Researcher: How can an antibody grip a helix where acidic, basic and oily side chains sit close together, flanked by strands? The target is a bacterial single-stranded DNA-binding protein.

Target sequence: MVNINSVVVVGRVGQDPEMKYFESGKIKTTFSVAVNRWDSRTKEEATDWFNIEVWDKQAEVAGEWVKKGRMVGIEGRLAVSKWKGPDGEENERYFIRCSNVRLMGSKKEEA

Starting antibody Fv: VH: QVQLVQSGAELKKPGASVKLSCKASGYTPEGFLASWVKQATGQGLEWIGEIFIFRGKAYYNEKFKGRATLTADKSTSTAYMELRSLRSEDSAVYFCARLTMEVLGYIWGTGTTVTVSS VL: DIQMTQSPSSLSASVGDRVTITCKASDHLDNKVAWYQQKPGQAPRLLISGTSYLATGVPSRFSGSGTGKDYTLTISSLQPEDFATYYCQQLYGFYTTFGGGTKVEIK

In silico complex, binder last:
Amino acid sequence: MVNINSVVVVGRVGQDPEMKYFESGKIKTTFSVAVNRWDSRTKEEATDWFNIEVWDKQAEVAGEWVKKGRMVGIEGRLAVSKWKGPDGEENERYFIRCSNVRLMGSKKEEA
Amino acid sequence: QVQLVQSGAELKKPGASVKLSCKASGYTPEGFLASWVKQATGQGLEWIGEIFIFRGKAYYNEKFKGRATLTADKSTSTAYMELRSLRSEDSAVYFCARLTMEVLGYIWGTGTTVTVSS
Amino acid sequence: DIQMTQSPSSLSASVGDRVTITCKASDHLDNKVAWYQQKPGQAPRLLISGTSYLATGVPSRFSGSGTGKDYTLTISSLQPEDFATYYCQQLYGFYTTFGGGTKVEIK
Repeated sequence: MVNINSVVVVGRVGQDPEMKYFESGKIKTTFSVAVNRWDSRTKEEATDWFNIEVWDKQAEVAGEWVKKGRMVGIEGRLAVSKWKGPDGEENERYFIRCSNVRLMGSKKEEA
Repeated sequence: QVQLVQSGAELKKPGASVKLSCKASGYTPEGFLASWVKQATGQGLEWIGEIFIFRGKAYYNEKFKGRATLTADKSTSTAYMELRSLRSEDSAVYFCARLTMEVLGYIWGTGTTVTVSS
Repeated sequence: DIQMTQSPSSLSASVGDRVTITCKASDHLDNKVAWYQQKPGQAPRLLISGTSYLATGVPSRFSGSGTGKDYTLTISSLQPEDFATYYCQQLYGFYTTFGGGTKVEIK
């Protein structure tokens, strides 16, 4: 059976990315992206925060390109991490497992 | 169109060094990455390494570690590769390349022919 | 390092033929595969990235497919300008690697 899991967001980076280098040789880059929307209930702008996770080659690319305040486009899939805390409680955290990062608003590159 | 313009052909003697350049023409994107690839005559493609221009961080194929040095000048969007202690088997075309922004792939420079002969 | 085994190393074909070139990786690639065309004296040209995404300006007769460790480049109807050498590349591992190349020659 074919599954579908695709997420695209455009927003501003909340802080400089965090990079981790693992002994296995894998590399992870994480950051958050703020997306503004109008909340018709409250009559105010609201901000949704999305956690972004990028691995390996693209993690180094994201580490080079992503900076606080920059407008980025994120393409990936919705993912969840689940674990048990010290007291046995069940925890989960949703994030976007990013497959592509795009700088928005820069002069375009033609391939 | 973005082009990667590489320096001209080099003729060297064994034991010498060569320093090749690769300049991004027509744009200067943040996060310019320069990858370097060797192709000897009639042979396949062999990755030498890459440098992240703004962070100055370089990664090397183990085969070339110790002889190759990758550097960059971000003010001119130019990457450099220096290859030391040249041997006849270093005779090849050397390409630089950059990554595409959305889905990773290489966009290749024009290539520089290096000939090492006594 | 992840090795890419490309086959065949060469093939002879006629204009109009369907040509299939394969690359087998030593590890799973999460579809991070690119394909290049290279003619003598020229730099490689990007054909396909991300296994199946056609690069700008590349004719639709080129297509890519695959998953896991097994990836294919297909030319649905070979044209005279398609006689060249083709390379695959994995961009999943940090240390990228290329297949050995496939020379497509006129029969």

Modeller: Burying such a surface means replacing the water around its charges with suitable partners. All structures and outcomes here are computed, with no affinity measured. HC and LC mark the antibody's heavy and light chains, each numbered sequentially, and unprefixed residues are the target's. The template is the best design so far.

Researcher: What does LC Tyr92Leu do? This CDR-L3 tyrosine only grazes Asp56 and Lys57.

Modeller: Predicted affinity is essentially unchanged, so the template stays. Leucine grazes the same residues, suggesting that the ring contributes little here.

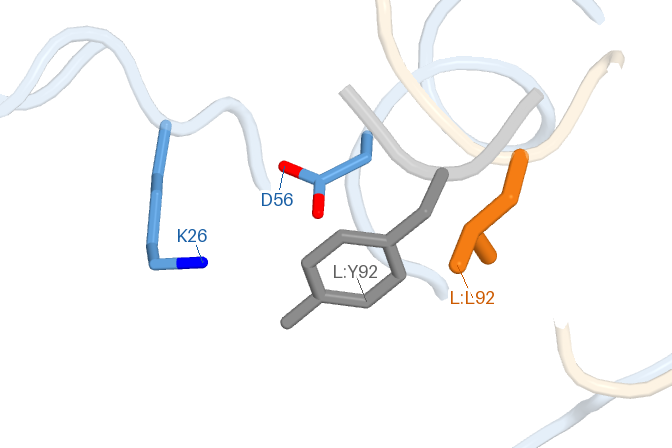
LC Tyr92Leu near Lys26 and Asp56, with the old side chain gray, the new one orange and target residues blue. The close-ups each come from a single predicted structure, whose polar contacts are dashed; only those that persist from model to model count as bonds in the text.

Researcher: And HC Glu30Lys/Ile53Ala? HC Glu30 in CDR-H1 forms a salt bridge with Arg70, while the HC Ile53 backbone in CDR-H2 hydrogen-bonds to Glu64.

Modeller: The calculation strongly disfavors the pair and yields no reliable complex. Lysine may repel Arg70, and alanine may support the loop less well, but their effects cannot be separated.

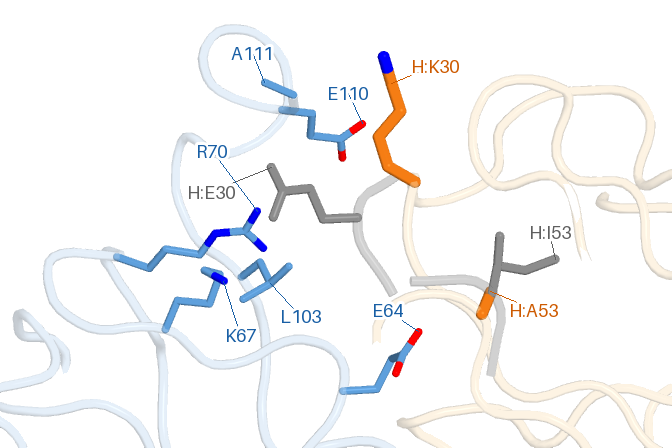
HC Glu30Lys/Ile53Ala with Glu64, Lys67 and Arg70.

Researcher: HC Lys57, in CDR-H2, rests against Tyr21. What about HC Lys57Arg?

Modeller: Predicted affinity rises, and this becomes the template. Arginine keeps the Tyr21 contact and adds a salt bridge to Glu60. Its flat, charged guanidinium group probably suits a spot between an aromatic ring and an acid.

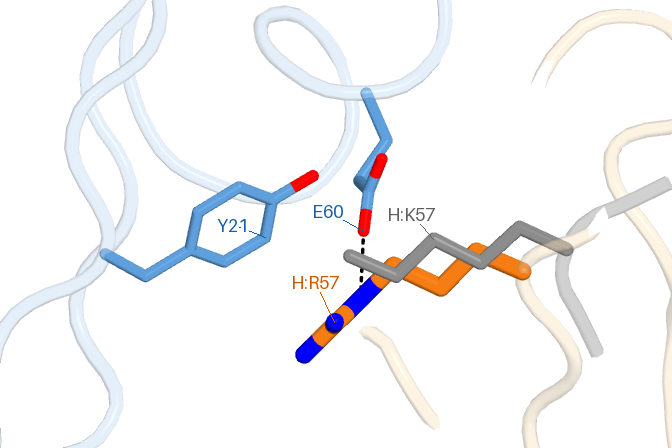
HC Lys57Arg with Tyr21 and Glu60.

Researcher: How does HC Arg55Leu/Arg57Tyr fare? Both arginines pair with Glu60 and contact Tyr21. HC Arg55 also pairs with Glu64, touches Met19 and Gly63, and hydrogen-bonds to the helix backbone.

Modeller: It is a far poorer predicted binder, with no dependable placement. Removing both positive charges probably leaves the helix's glutamates short of partners.

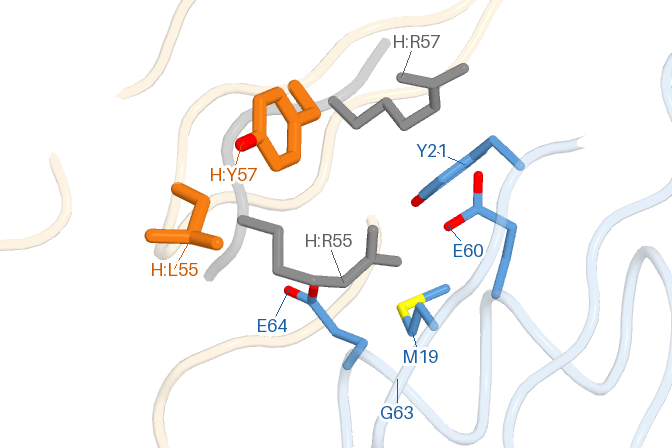
HC Arg55Leu/Arg57Tyr overlaid on the template's pose, with Tyr21, Glu60 and Glu64.

Researcher: What about HC Arg57Asn alone, at that contact with Tyr21 and Glu60?

Modeller: Predicted affinity falls. Asparagine makes no lasting contact, and the antibody repositions, losing backbone hydrogen bonds to Glu64 and Trp65. A short, neutral amide apparently cannot match arginine's reach and charge.

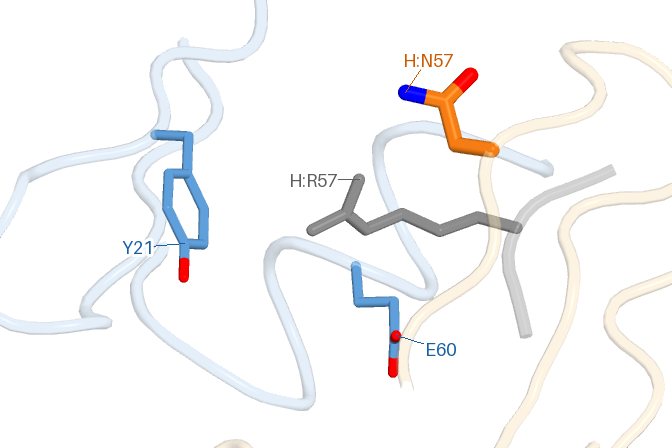
HC Arg57Asn with Tyr21 and Glu60.

Researcher: Consider HC Phe52Asn/Arg55Met. HC Phe52 lies across Glu60, Val61 and Glu64, and HC Arg55 bridges those glutamates.

Modeller: This is predicted to impair binding severely, and no credible complex emerges. Asparagine lacks the ring's broad surface and methionine lacks the charge, so either loss could be responsible.

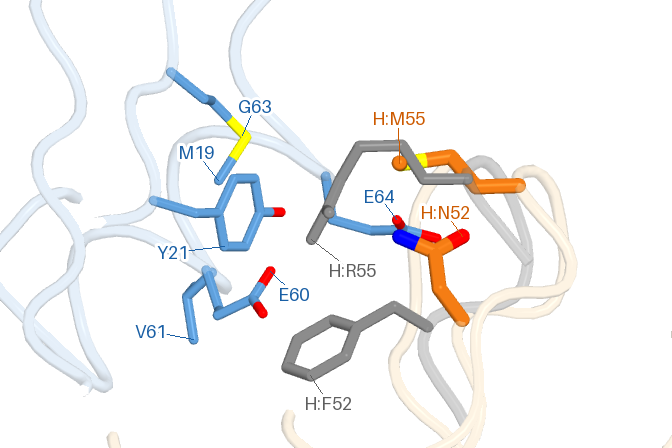
HC Phe52Asn/Arg55Met overlaid on the template's pose, with Glu60, Val61 and Glu64.

Researcher: And HC Tyr27Trp with LC Gly93Pro? The CDR-H1 tyrosine leans on Lys108, and the CDR-L3 glycine brushes Lys57.

Modeller: The calculation disfavors them. Tryptophan finds no stable contact, proline still brushes Lys57, and neighboring LC Phe94 loses touch with Glu60. Proline may constrain the loop, though the tryptophan could matter as much.

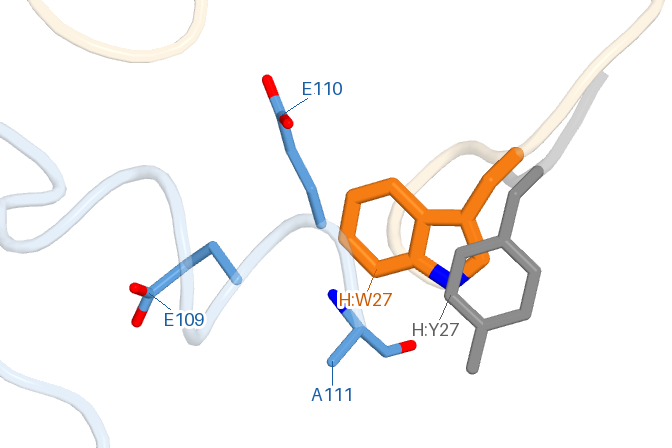
HC Tyr27Trp with Glu109, Glu110 and Ala111, the template overlaid on the variant's pose.

Researcher: What of HC Val103Ile with LC Phe94Leu? The CDR-H3 valine skims Arg102, while the phenylalanine sits against Ile27, Asp56, Lys57 and Glu60.

Modeller: This is a better predicted binder, and both changes enter the template. Leucine retains Ile27, Asp56 and Lys57, so a smaller hydrophobe seems sufficient. The isoleucine has no persistent contact, and HC Tyr27 now meets Glu109. These contacts do not clearly explain the gain.

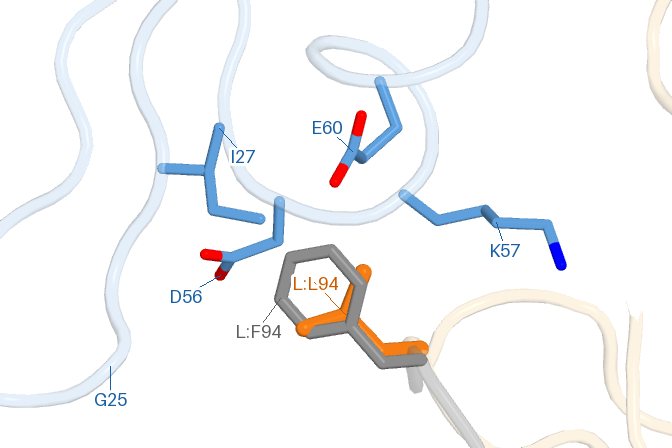
LC Phe94Leu with Ile27, Asp56, Lys57 and Glu60.

Researcher: How about HC Gly26Val/Arg57Tyr? The glycine has no regular target partner, and the arginine contacts Tyr21 and Glu60.

Modeller: Predicted affinity drops. Neither new residue holds a contact, and the antibody moves, bringing HC Glu50 near the like-charged Glu60. Losing arginine's salt bridge is a plausible cause, as with asparagine, although the valine may contribute.

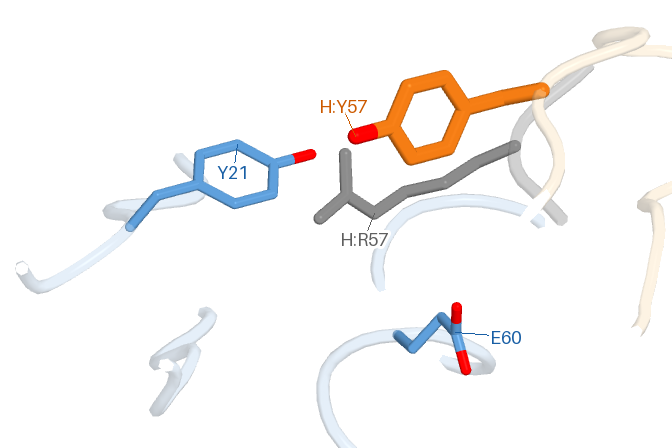
HC Arg57Tyr with Tyr21 and Glu60.

Researcher: And HC Glu102Gly with LC Leu94Glu? The CDR-H3 glutamate hardly reaches Arg102, and the leucine nestles against Ile27, Asp56 and Lys57.

Modeller: Predicted affinity falls sharply, leaving no trustworthy arrangement. A carboxylate probably fits badly beside oily Ile27 and acidic Asp56, and glycine might also loosen CDR-H3.

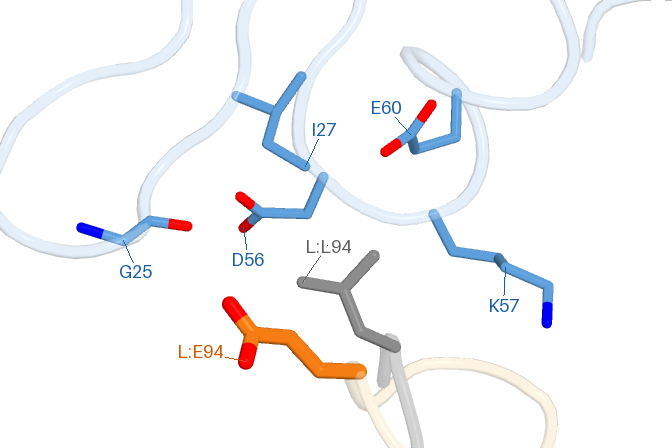
LC Leu94Glu overlaid on the template's pose, with Ile27, Asp56, Lys57 and Glu60.

Researcher: What happens with HC Phe52Arg/Arg55Val? The ring covers Glu60, Val61 and Glu64, and the original arginine links Tyr21 to the glutamates.

Modeller: It is a poorer predicted binder. HC Arg52 takes over a hydrogen bond to Tyr21 and a salt bridge to Glu64, while valine scarcely reaches the target. The antibody shifts, and HC Ile53 and HC Phe54 lose their backbone bonds to Glu64. Relocating the charge seems to restore only part of the network.

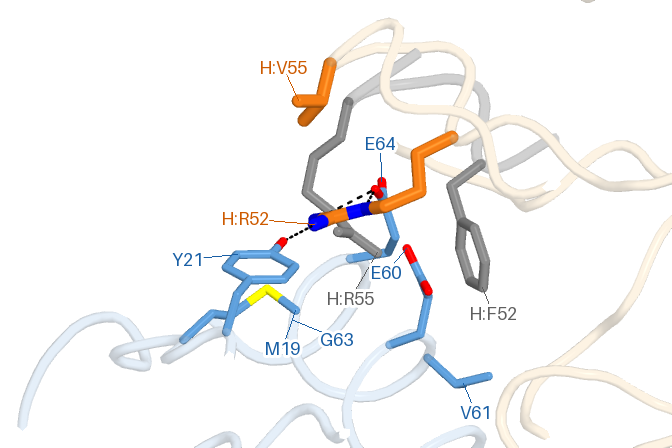
HC Phe52Arg/Arg55Val with Tyr21, Glu60, Val61 and Glu64.

Researcher: And HC Gly31Ile/Phe52Arg? The CDR-H1 glycine's backbone hydrogen-bonds to Trp65, and the phenylalanine covers that same stretch of helix.

Modeller: The calculation heavily disfavors this, giving no convincing complex. With HC Arg55 and HC Arg57 present, another arginine may crowd the loop with charge while uncovering Val61. Branched isoleucine could also strain CDR-H1.

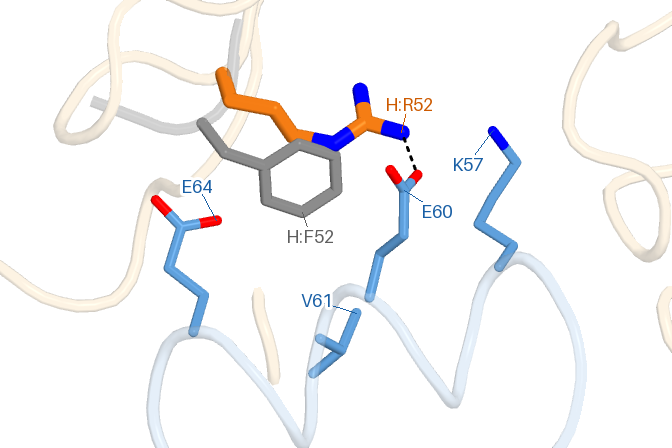
HC Phe52Arg with Lys57, Glu60, Val61 and Glu64.

Researcher: What about HC Leu33Met with LC Lys32Asn? The leucine has no consistent target contact. The CDR-L1 lysine touches Gln58 and hydrogen-bonds to Asn100 and the Ser99 backbone.

Modeller: Together they are predicted to improve binding, and the template takes both. Methionine makes no steady contact either, and asparagine keeps only the Ser99 bond. However, LC Tyr53 gains a hydrogen bond to Glu75, and LC Tyr92 bonds to Arg97 and the Lys57 backbone. The light chain may settle more closely, though neither change alone can be credited.

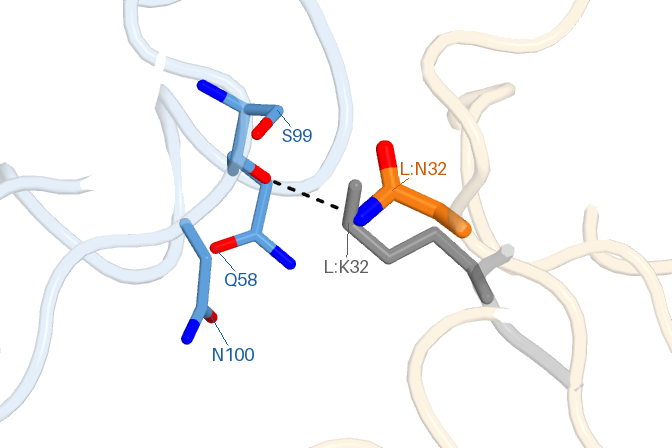
LC Lys32Asn with Gln58, Ser99 and Asn100.

Researcher: How does HC Glu30Asn/Glu102Asp compare? HC Glu30 pairs with Arg70, and HC Glu102 now skims Leu103.

Modeller: Predicted affinity holds about level, and the template stands. The Arg70 salt bridge disappears while aspartate forms one with Arg102, so the effects may cancel.

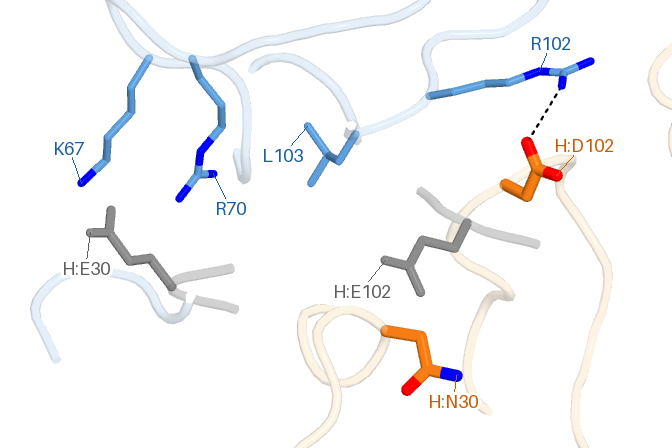
HC Glu30Asn/Glu102Asp with Arg70, Arg102 and Leu103.

Researcher: And LC Tyr92Lys, where tyrosine bonds to Arg97 and the Lys57 backbone?

Modeller: The calculation shows no clear preference, so tyrosine stays. Lysine preserves the backbone-to-backbone bond but puts positive charge near Arg97. As with leucine earlier, side-chain identity seems to matter little here.

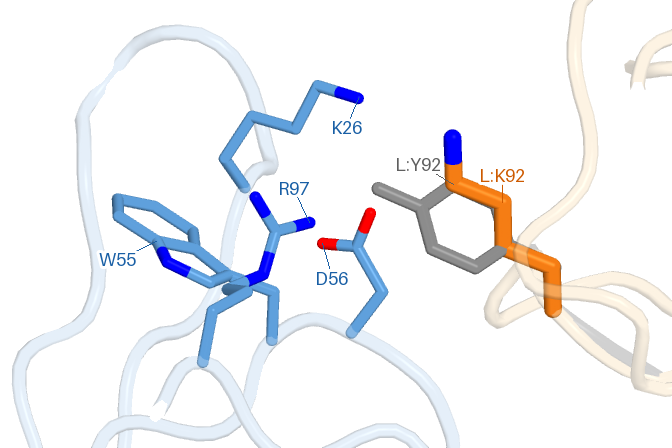
LC Tyr92Lys with Asp56 and Arg97.

Researcher: What does HC Gly31Leu/Leu104Phe do? The glycine now only brushes Glu64 and Trp65, and the CDR-H3 leucine rests on Asn100.

Modeller: Predicted affinity rises, making this the template. Phenylalanine lies against Lys57, Gln58 and Val61, HC Leu31 has no lasting contact, and LC Asn32 gains a hydrogen bond to Gln58. The ring plausibly covers more of the helix's nonpolar surface, but its effect is not isolated.

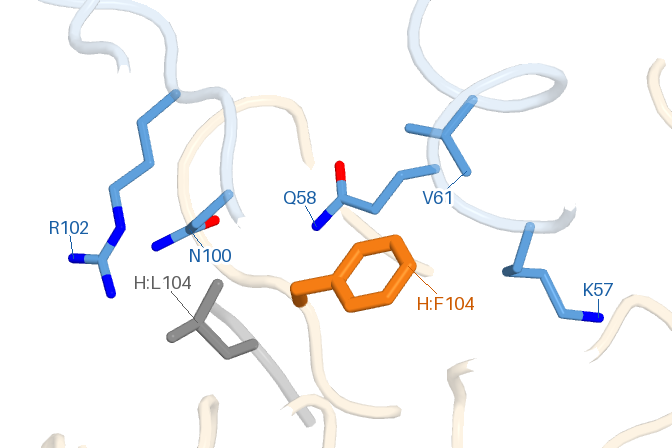
HC Leu104Phe with Lys57, Gln58, Val61 and Asn100.

Researcher: Which design is best overall?

Modeller: That one, a far better predicted binder than the start, with a confidently modelled interface. It carries HC Gly31Leu/Leu33Met/Lys57Arg/Val103Ile/Leu104Phe and LC Lys32Asn/Phe94Leu.

Final sequences: VH: QVQLVQSGAELKKPGASVKLSCKASGYTPELFMASWVKQATGQGLEWIGEIFIFRGRAYYNEKFKGRATLTADKSTSTAYMELRSLRSEDSAVYFCARLTMEIFGYIWGTGTTVTVSS VL: DIQMTQSPSSLSASVGDRVTITCKASDHLDNNVAWYQQKPGQAPRLLISGTSYLATGVPSRFSGSGTGKDYTLTISSLQPEDFATYYCQQLYGLYTTFGGGTKVEIK

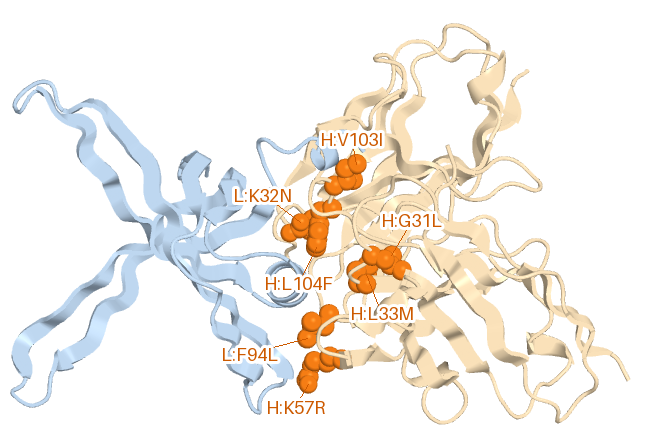
The final complex, with the target pale blue, the antibody pale orange and changed side chains as orange spheres.

Researcher: So what does this target want from a binder?

Modeller: The predictions favor matching both the charges and the oily face of the helix from Lys57 to Trp65. CDR-H2 is central, with arginines at HC 55 and 57 meeting Glu60, Glu64 and Tyr21, backbone bonds to Glu64, and HC Glu50 pairing with Lys57. Aromatic rings at HC 32, 52 and 104 cover Val61 and its neighbors. LC 94 suits a hydrophobe beside Ile27, asparagine at LC 32 bonds to Gln58 and Ser99, and LC 92 tolerates varied side chains.

The predictions argue against neutral replacements for either arginine, polar or charged residues at HC 52, and an acid at LC 94. Only the preference at HC 57 rests on single changes, so the other warnings are less certain.